Scientist: How does this antibody Fv start out sitting on its target, the plasmid stabilization system protein ParE from Algoriphagus?

Target: MRIHFTEEAWNSLDKTTDFYLFELDIPAFIVDKIIRELLKKVQLLVENPYLGQKEPFLSHLGKNHRRIFYMNIKIIYRIEEDELYITDFFDSRQNPSKMKS

Starting design: VH: DVQLQESGPSLVKPSQTLSLTCSVTGDPISRGLQSWIRKFPGNRLEYMGYVGFFGTTDYNPSLKSRISITRDTSKNQYYLDLNSVTTEDTATYYCANNYVEYWGQGTLVTVSA VL: DIVLTQSPATLSVTPGNSVSLSCRASQSIDDDLHWYQQKSHESPRLLIKFGAIKMSGIPSRFSGSGSGTDFTLSINSVETEDFGMYFCQQLQNPPFTFGGGTKLEIK

In silico complex, binder last:
Amino acid sequence: MRIHFTEEAWNSLDKTTDFYLFELDIPAFIVDKIIRELLKKVQLLVENPYLGQKEPFLSHLGKNHRRIFYMNIKIIYRIEEDELYITDFFDSRQNPSKMKS
Amino acid sequence: DVQLQESGPSLVKPSQTLSLTCSVTGDPISRGLQSWIRKFPGNRLEYMGYVGFFGTTDYNPSLKSRISITRDTSKNQYYLDLNSVTTEDTATYYCANNYVEYWGQGTLVTVSA
Amino acid sequence: DIVLTQSPATLSVTPGNSVSLSCRASQSIDDDLHWYQQKSHESPRLLIKFGAIKMSGIPSRFSGSGSGTDFTLSINSVETEDFGMYFCQQLQNPPFTFGGGTKLEIK
């Protein structure tokens, strides 16, 4: 199963990185470690695509979006034609209407 | 597949700045950690530092005042600058992706008067 | 800095026999350990990431085990192509230090 990251997913991760570095003053290597652990969690989805729960906020789109967590971050994904699409790295403390699909 | 290739001078004089380039093909460098590592005579490996996701950096404290690692995502290249070198900086320099299996072929840099 | 101590420094083995290489960390590094093989005139090759995850294309005779402070690289039935240097690296905390290496050589 192949993994695809949407541009919106990368943009969300960039914004989260900026928040951690500049508003929370988290050291750079800790932020990079968080990203590494997120990507490691994504690799688990390749082996177990249905590990995550369905994402209720996106259910109206009918594309079977699912989620897993690392810390306060939801990894939002969907499976399409036996391929895995990562659509968001969403901090669960944000307004859910900002979630990317 | 990801490929990394080091380029730069093979001979540098003491007190000068050692400048190396790593050219990366296969994956965007903006989406991973990009490291510099050197191997001294006698098979000792030293992790020098990285430029990471979205431009973050972390340097080995032993080098902190002398090292700079930068990148140009439009060229998919990243760079090592090591200031004020001495003969003790003679080593084979490798670029590598810290989370993936790929290393460059290495480039020997000799620091000699 | 986290110090990685590899032992033995040199390990002589007859092809066909099995060996274990040790890497010990000066403090817990959870599973954040990589194993590399480096043959003469080549760049290091990642064998095992995160203590036990074998990289694609690495022969089944290689395996990694351990967590915390004590890690082992095992090679079942060593082949002539396996001789060379083996390094461990920790990725828990910068600087991401390497061990001093184990030379695997023919007995």
């Amino acid at each position: 199963m192949r993994i695809h990251f949407t541009e919106e997913a990368w943009n969300s991760l960039d914004k989260t990185t900026d928040f951690y570095l500049f508003e929370l003053d988290i050291p750079a290597f800790i932020v990079d470690k968080i990203i590494r652990e997120l990507l490691k969690k994504v690799q688990l989805l390749v082996e177990n695509p249905y590990l995550g729960q369905k994402e209720p906020f996106l259910s109206h789109l009918g594309k079977n979006h699912r989620r897993i967590f690392y810390m306060n971050i939801k990894i939002i994904y969907r499976i399409e034609e036996d391929e895995l699409y990562i659509t968001d790295f969403f901090d669960s403390r944000q307004n859910p209407s900002k979630m990317k699909s | 597949d990801v490929q990394l290739q080091e380029s730069g001078p093979s001979l540098v004089k003491p007190s000068q700045t050692l400048s190396l380039t790593c050219s990366v093909t296969g994956d965007p460098i903006s989406r991973g950690l990009q490291s510099w590592i050197r191997k001294f005579p006698g098979n000792r490996l030293e992790y020098m530092g990285y430029v990471g996701f979205f431009g973050t950096t972390d340097y080995n404290p032993s080098l902190k005042s002398r090292i700079s690692i930068t990148r140009d995502t439009s060229k998919n290249q990243y760079y090592l600058d090591l200031n004020s070198v001495t003969t003790e900086d003679t080593a084979t320099y490798y670029c590598a992706n810290n989370y993936v299996e790929y290393w460059g072929q290495g480039t020997l840099v000799t620091v000699s008067a | 800095d986290i110090v990685l101590t590899q032992s033995p420094a040199t390990l002589s083995v007859t092809p066909g026999n099995s060996v274990s290489l040790s890497c010990r960390a000066s403090q817990s590094i959870d599973d954040d350990l990589h194993w590399y093989q480096q043959k003469s005139h080549e760049s290091p090759r990642l064998l095992i990431k995160f203590g036990a995850i074998k990289m694609s294309g690495i022969p089944s005779r290689f395996s990694g085990s351990g967590s915390g402070t004590d890690f082992t690289l095992s090679i079942n039935s060593v082949e002539t192509e396996d001789f060379g240097m083996y390094f461990c690296q920790q990725l828990q905390n910068p600087p991401f230090t390497f061990g001093g290496g184990t030379k695997l050589e023919i007995k």

Colleague: Every structure and outcome here is predicted, and none is measured. Numbering is sequential along each chain, and residues without a chain label are the target's.

Heavy-chain CDR-H2 dominates: its Tyr50, Thr56 and Phe53 backbone hydrogen-bond to target Asp32, while its Phe53 and Phe54 cover a largely hydrophobic patch including target Trp10 and Ile35. Heavy-chain Tyr99 rests against Arg36, and light-chain Pro94 against Phe29.

Scientist: With that as the baseline, how does heavy-chain R31F+F53I+F54K rank?

Colleague: Below it in predicted binding, with no reliable pose. Putting lysine on the hydrophobic patch may be costly, but the three edits can't be separated.

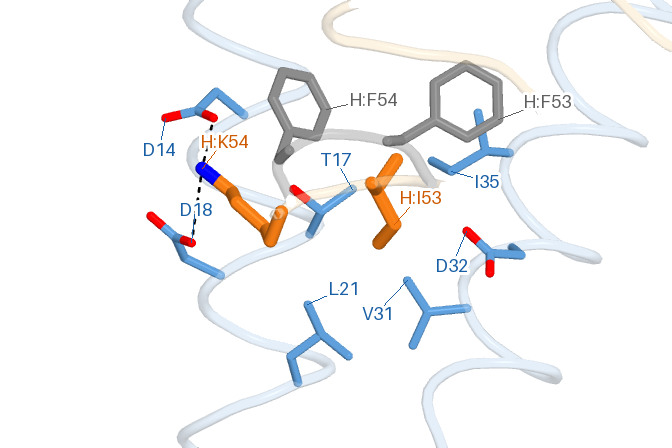
Heavy-chain F53I+F54K near target Thr17, Leu21, Asp32 and Ile35, with old side chains gray, new ones orange and target residues blue. Throughout, dashed lines are the polar contacts of just the one model drawn; the text goes by what most predictions agree on, which may be fewer bonds.

Scientist: Tell me what heavy-chain R31A does to affinity.

Colleague: It lowers predicted affinity, and the placement becomes uncertain. This CDR-H1 arginine only grazes Trp10, so its contacts don't explain the loss.

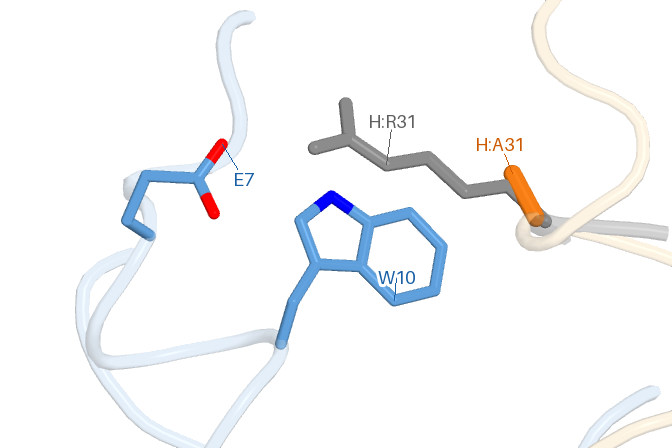
Heavy-chain R31A laid onto the earlier pose, beside target Glu7 and Trp10.

Scientist: Does heavy-chain R31T+Y50H + light-chain D31Y make the binder stickier?

Colleague: No, it is predicted to be far less sticky, with no dependable pose. Histidine may be too short to preserve tyrosine's hydrogen bond to Asp32, though either other edit could contribute.

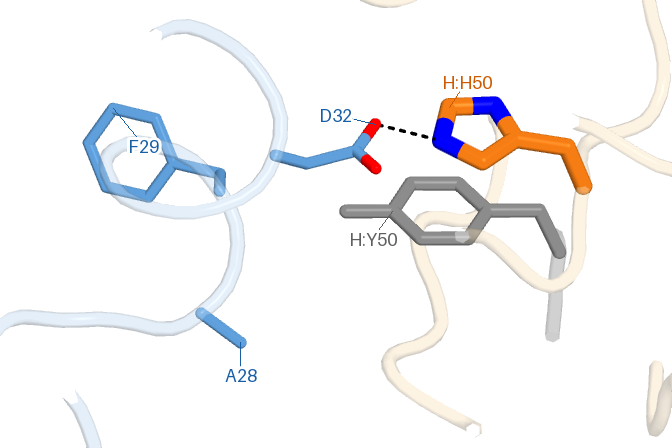
Heavy-chain Y50H with target Ala28, Phe29 and Asp32.

Scientist: Is the light-chain D31T mutant better or worse than the baseline?

Colleague: It is predicted to bind better, and becomes the baseline. Neither side chain at this CDR-L1 position steadily touches the target, so the effect seems indirect. The pose shifts: heavy-chain Tyr50 gains a hydrogen bond to Arg36, heavy-chain Leu33 moves from Asp32 to Arg36, and heavy-chain Phe54 trades Leu13 for Leu21.

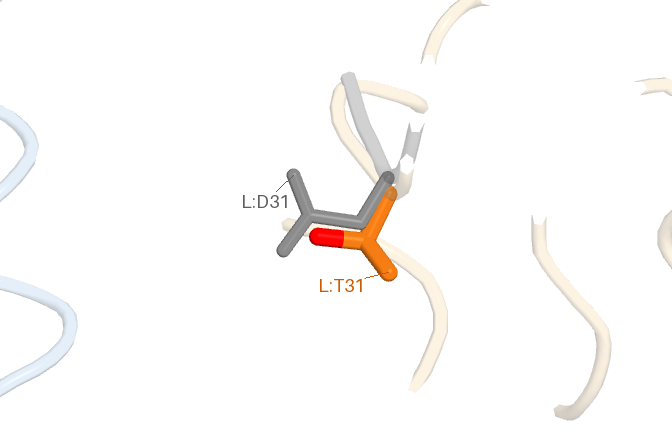
Light-chain D31T, with the old binder laid onto the new pose and no target residue close enough to draw.

Scientist: Where does heavy-chain T56Y+Y99Q + light-chain D32E rank?

Colleague: Above the baseline in computed binding, so all three carry forward. Heavy-chain Tyr56 gives up threonine's hydrogen bond to Asp32 but lies across Ala28, Phe29 and Asp32. In CDR-H3, heavy-chain Gln99 loses tyrosine's hydrogen bonds to the backbone of Arg36 and Lys40, and only skims the surface. Light-chain Glu32 keeps aspartate's salt bridge to Lys40 but approaches the like-charged Glu37. The new ring's packing may help, but this mutant doesn't isolate it.

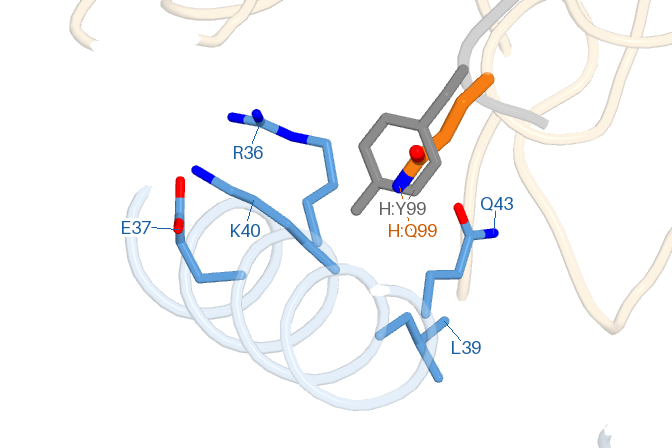
Heavy-chain Y99Q with target Arg36, Lys40 and Gln43.

Scientist: What does heavy-chain Y56L + light-chain F50Y+F96I do to affinity?

Colleague: It sharply lowers predicted affinity, leaving no trustworthy pose. Three packing rings change together: heavy-chain Tyr56 by Phe29, light-chain Phe50 against Lys40, Gln43 and Leu44, and light-chain Phe96 against Arg36. Any could matter.

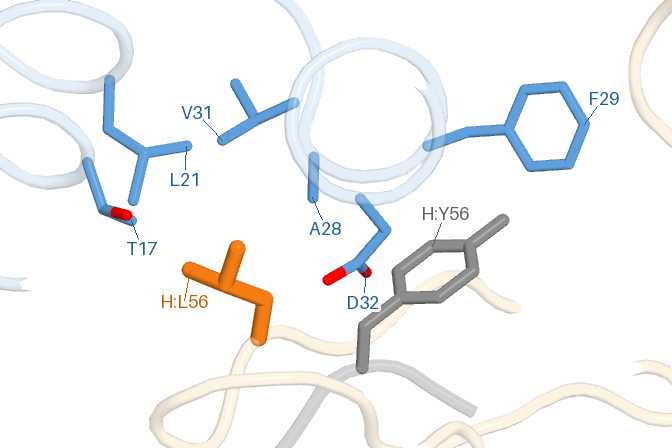
Heavy-chain Y56L with target Ala28, Phe29 and Asp32.

Scientist: Does heavy-chain Q99W make it stickier?

Colleague: No, less sticky in the prediction. Tryptophan presses against Asp32, Lys33 and Arg36, but the pose shifts, breaking a salt bridge the baseline makes between heavy-chain Arg31 and Glu7. Added bulk here seems to cost more elsewhere than it gains.

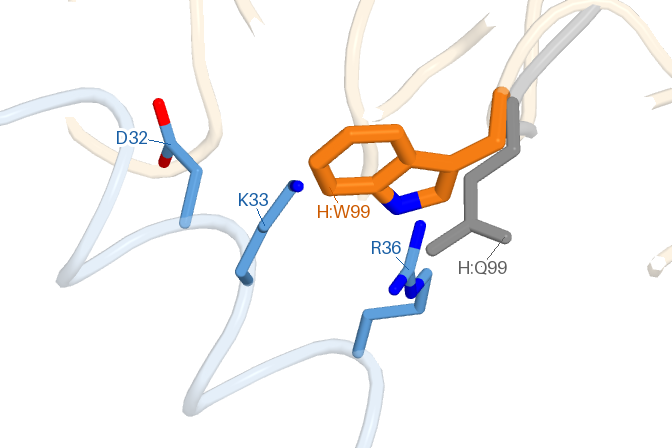
Heavy-chain Q99W with target Asp32, Lys33 and Arg36, the old binder laid onto the new pose.

Scientist: Is the heavy-chain F54V mutant better or worse at binding?

Colleague: It is predicted to be about equivalent, and the baseline stays. Valine keeps Thr17 and Leu21 while losing Ala28, Val31, Asp32 and Ile35, suggesting that a smaller hydrophobic group suffices.

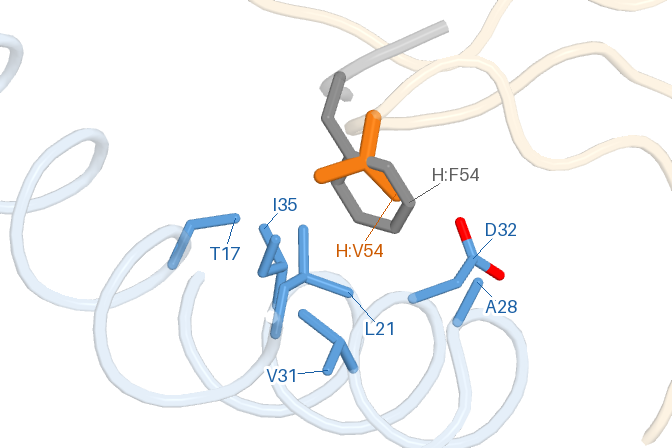
Heavy-chain F54V with target Thr17, Leu21, Val31 and Ile35.

Scientist: How does heavy-chain F53L rank?

Colleague: Far below the baseline in predicted binding, without a settled pose. Phenylalanine sits against Trp10 and Ile35. Leucine is also hydrophobic, so the ring's size or flatness probably matters.

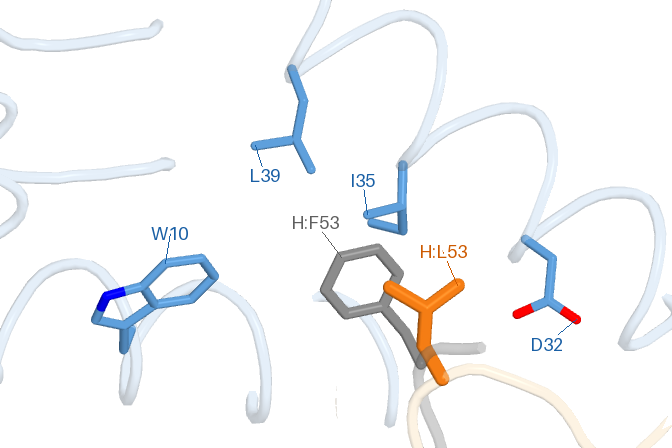
Heavy-chain F53L with target Trp10, Asp32, Ile35 and Leu39.

Scientist: Tell me how heavy-chain R31M affects affinity.

Colleague: It greatly lowers computed affinity. The binder adopts a different pose, with methionine against Trp10 and Leu39. An uncharged side chain cannot replace arginine's salt bridge to Glu7, which may help orient this baseline.

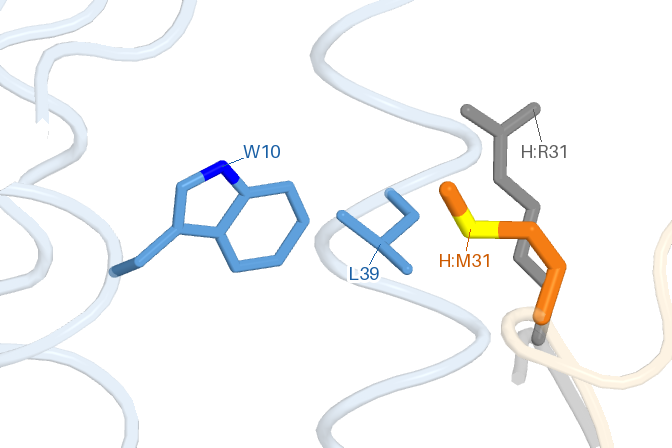
Heavy-chain R31M with target Trp10 and Leu39, the old binder laid onto the new pose.

Scientist: Does light-chain P94F make it stickier?

Colleague: No, it is expected to be much less sticky, and its placement is unclear. This CDR-L3 proline now lies against Arg36. Phenylalanine might crowd that spot or change the loop's shape.

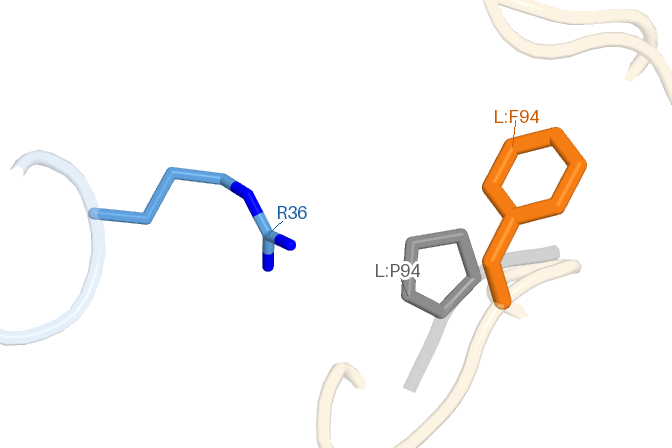
Light-chain P94F beside target Arg36.

Scientist: Is the light-chain E32N mutant better or worse?

Colleague: Predicted binding is about the same, so glutamate stays. Asparagine replaces the Lys40 salt bridge with a hydrogen bond, and light-chain Pro94 loses touch with Arg36. Relief from repulsion by Glu37 may offset those costs.

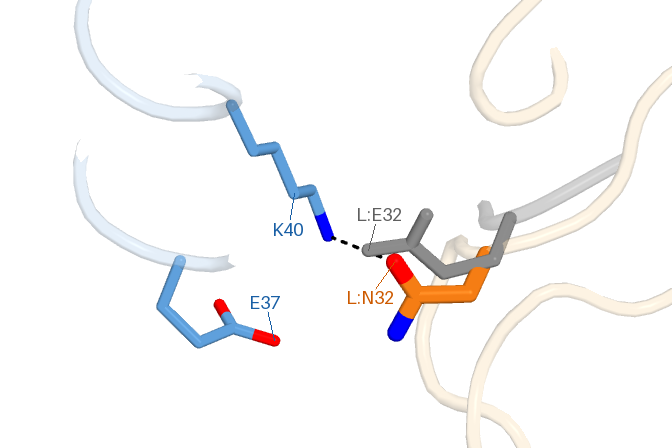
Light-chain E32N with target Glu37 and Lys40.

Scientist: Where does heavy-chain Y56A rank?

Colleague: Far below the baseline in modelled binding. Alanine holds no lasting target contact, and is presumably too small to cover Ala28, Phe29 and Asp32 as tyrosine does.

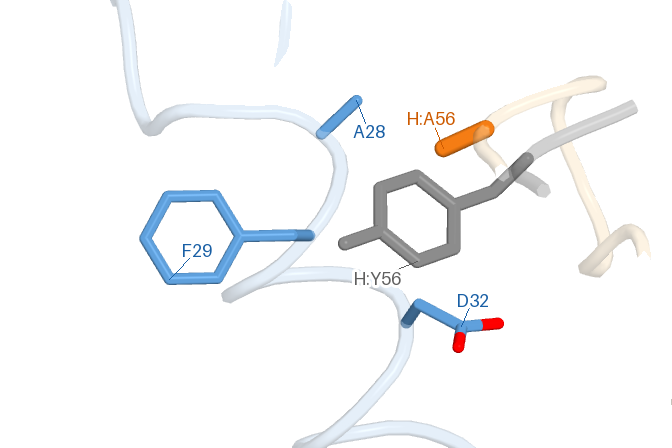
Heavy-chain Y56A with target Ala28, Phe29 and Asp32.

Scientist: What does heavy-chain Y56I do to affinity?

Colleague: It lowers predicted affinity steeply. Isoleucine reaches Ala28 and Asp32 but misses Phe29, and heavy-chain Tyr50 and Phe54 both lose some packing. The tyrosine ring may support its neighbours as well as reach Phe29.

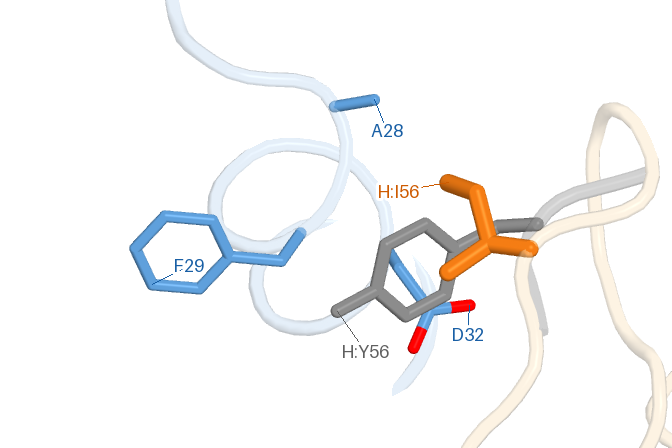
Heavy-chain Y56I with target Ala28, Phe29 and Asp32.

Scientist: Does heavy-chain Y50W make it stickier?

Colleague: No, far less sticky by prediction. Tyrosine hydrogen-bonds to both Asp32 and Arg36, whereas tryptophan merely brushes them. A new hydrogen bond from light-chain Thr31 to Lys40 apparently cannot make up for the missing hydroxyl and packing lost elsewhere.

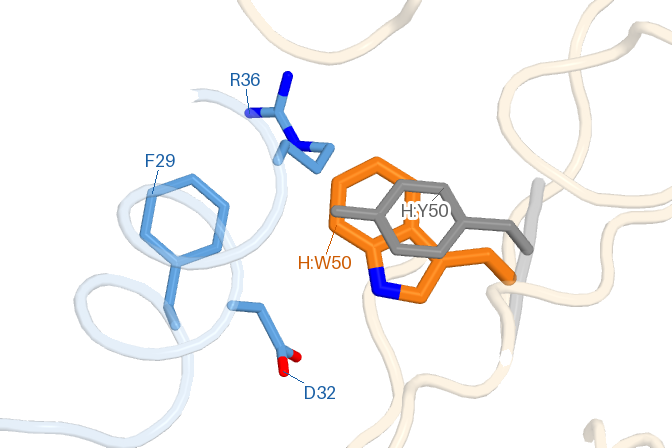
Heavy-chain Y50W with target Phe29, Asp32 and Arg36.

Scientist: Is the heavy-chain R31F+Y50V+Y56F mutant better or worse?

Colleague: Far worse in predicted binding, with no convincing pose. It removes the charge that pairs with Glu7, the hydroxyl that bonds to Asp32 and Arg36, and the hydroxyl of heavy-chain Tyr56. Whether that last edit alone is tolerated remains unknown.

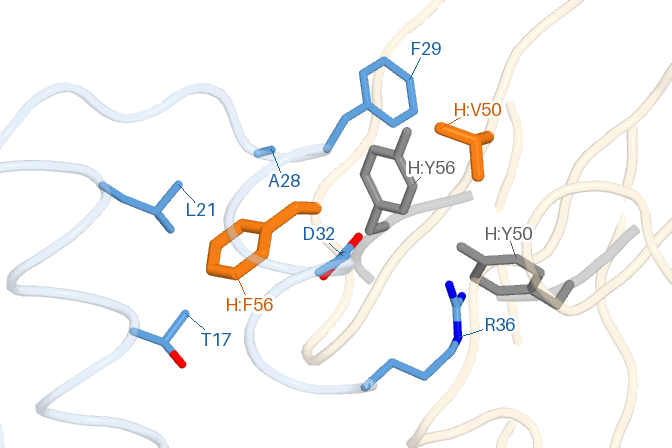
Heavy-chain Y50V+Y56F with target Ala28, Phe29, Asp32 and Arg36.

Scientist: How does heavy-chain Y50W + light-chain E32K+N93E rank?

Colleague: Far below the baseline in predicted binding, and the pose is unresolved. Heavy-chain Y50W is already very costly alone. Light-chain Lys32 could repel Lys40, while light-chain Glu93 replaces an asparagine that just reaches Lys33, but their own effects can't be read here.

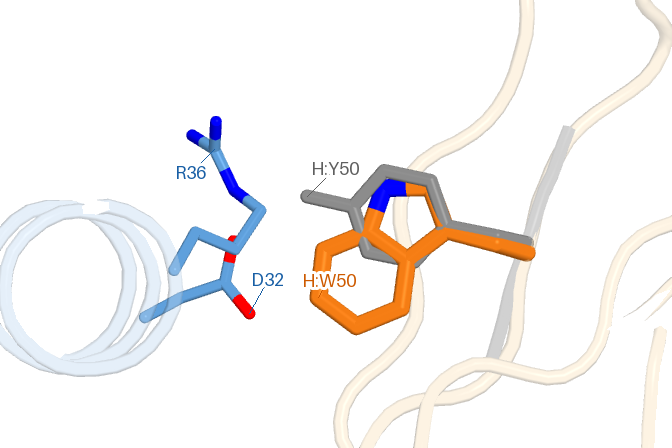
Heavy-chain Y50W laid onto the earlier pose, with target Asp32 and Arg36.

Scientist: Which design is best overall?

Colleague: The one carrying heavy-chain T56Y+Y99Q and light-chain D31T+D32E. It is predicted to bind far better than the start, with moderate confidence in its interface.

Final design: VH: DVQLQESGPSLVKPSQTLSLTCSVTGDPISRGLQSWIRKFPGNRLEYMGYVGFFGYTDYNPSLKSRISITRDTSKNQYYLDLNSVTTEDTATYYCANNQVEYWGQGTLVTVSA VL: DIVLTQSPATLSVTPGNSVSLSCRASQSIDTELHWYQQKSHESPRLLIKFGAIKMSGIPSRFSGSGSGTDFTLSINSVETEDFGMYFCQQLQNPPFTFGGGTKLEIK

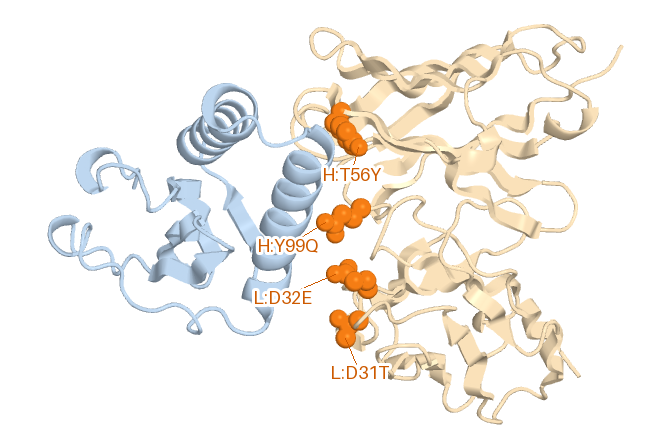
The whole final complex, with the target pale blue, the binder pale orange and side chains that differ from the start as orange spheres.

Scientist: What does this target want from a binder?

Colleague: On the heavy chain, the predictions favor aromatic rings at 53, against Trp10 and Ile35, and at 56, across Ala28, Phe29 and Asp32. They also favor tyrosine at 50 to hydrogen-bond with Asp32 and Arg36, and arginine at 31 to pair with Glu7. Heavy-chain position 54 accepts the smaller valine.

On the light chain, they favor proline at 94 against Arg36 and an acidic or neutral polar partner for Lys40 at 32. Light-chain Phe50 and Phe96 add packing, though neither is changed alone.

They argue against swapping the rings at heavy-chain 53 or 56 for aliphatic side chains, putting tryptophan at heavy-chain 50 or 99, and putting phenylalanine at light-chain 94.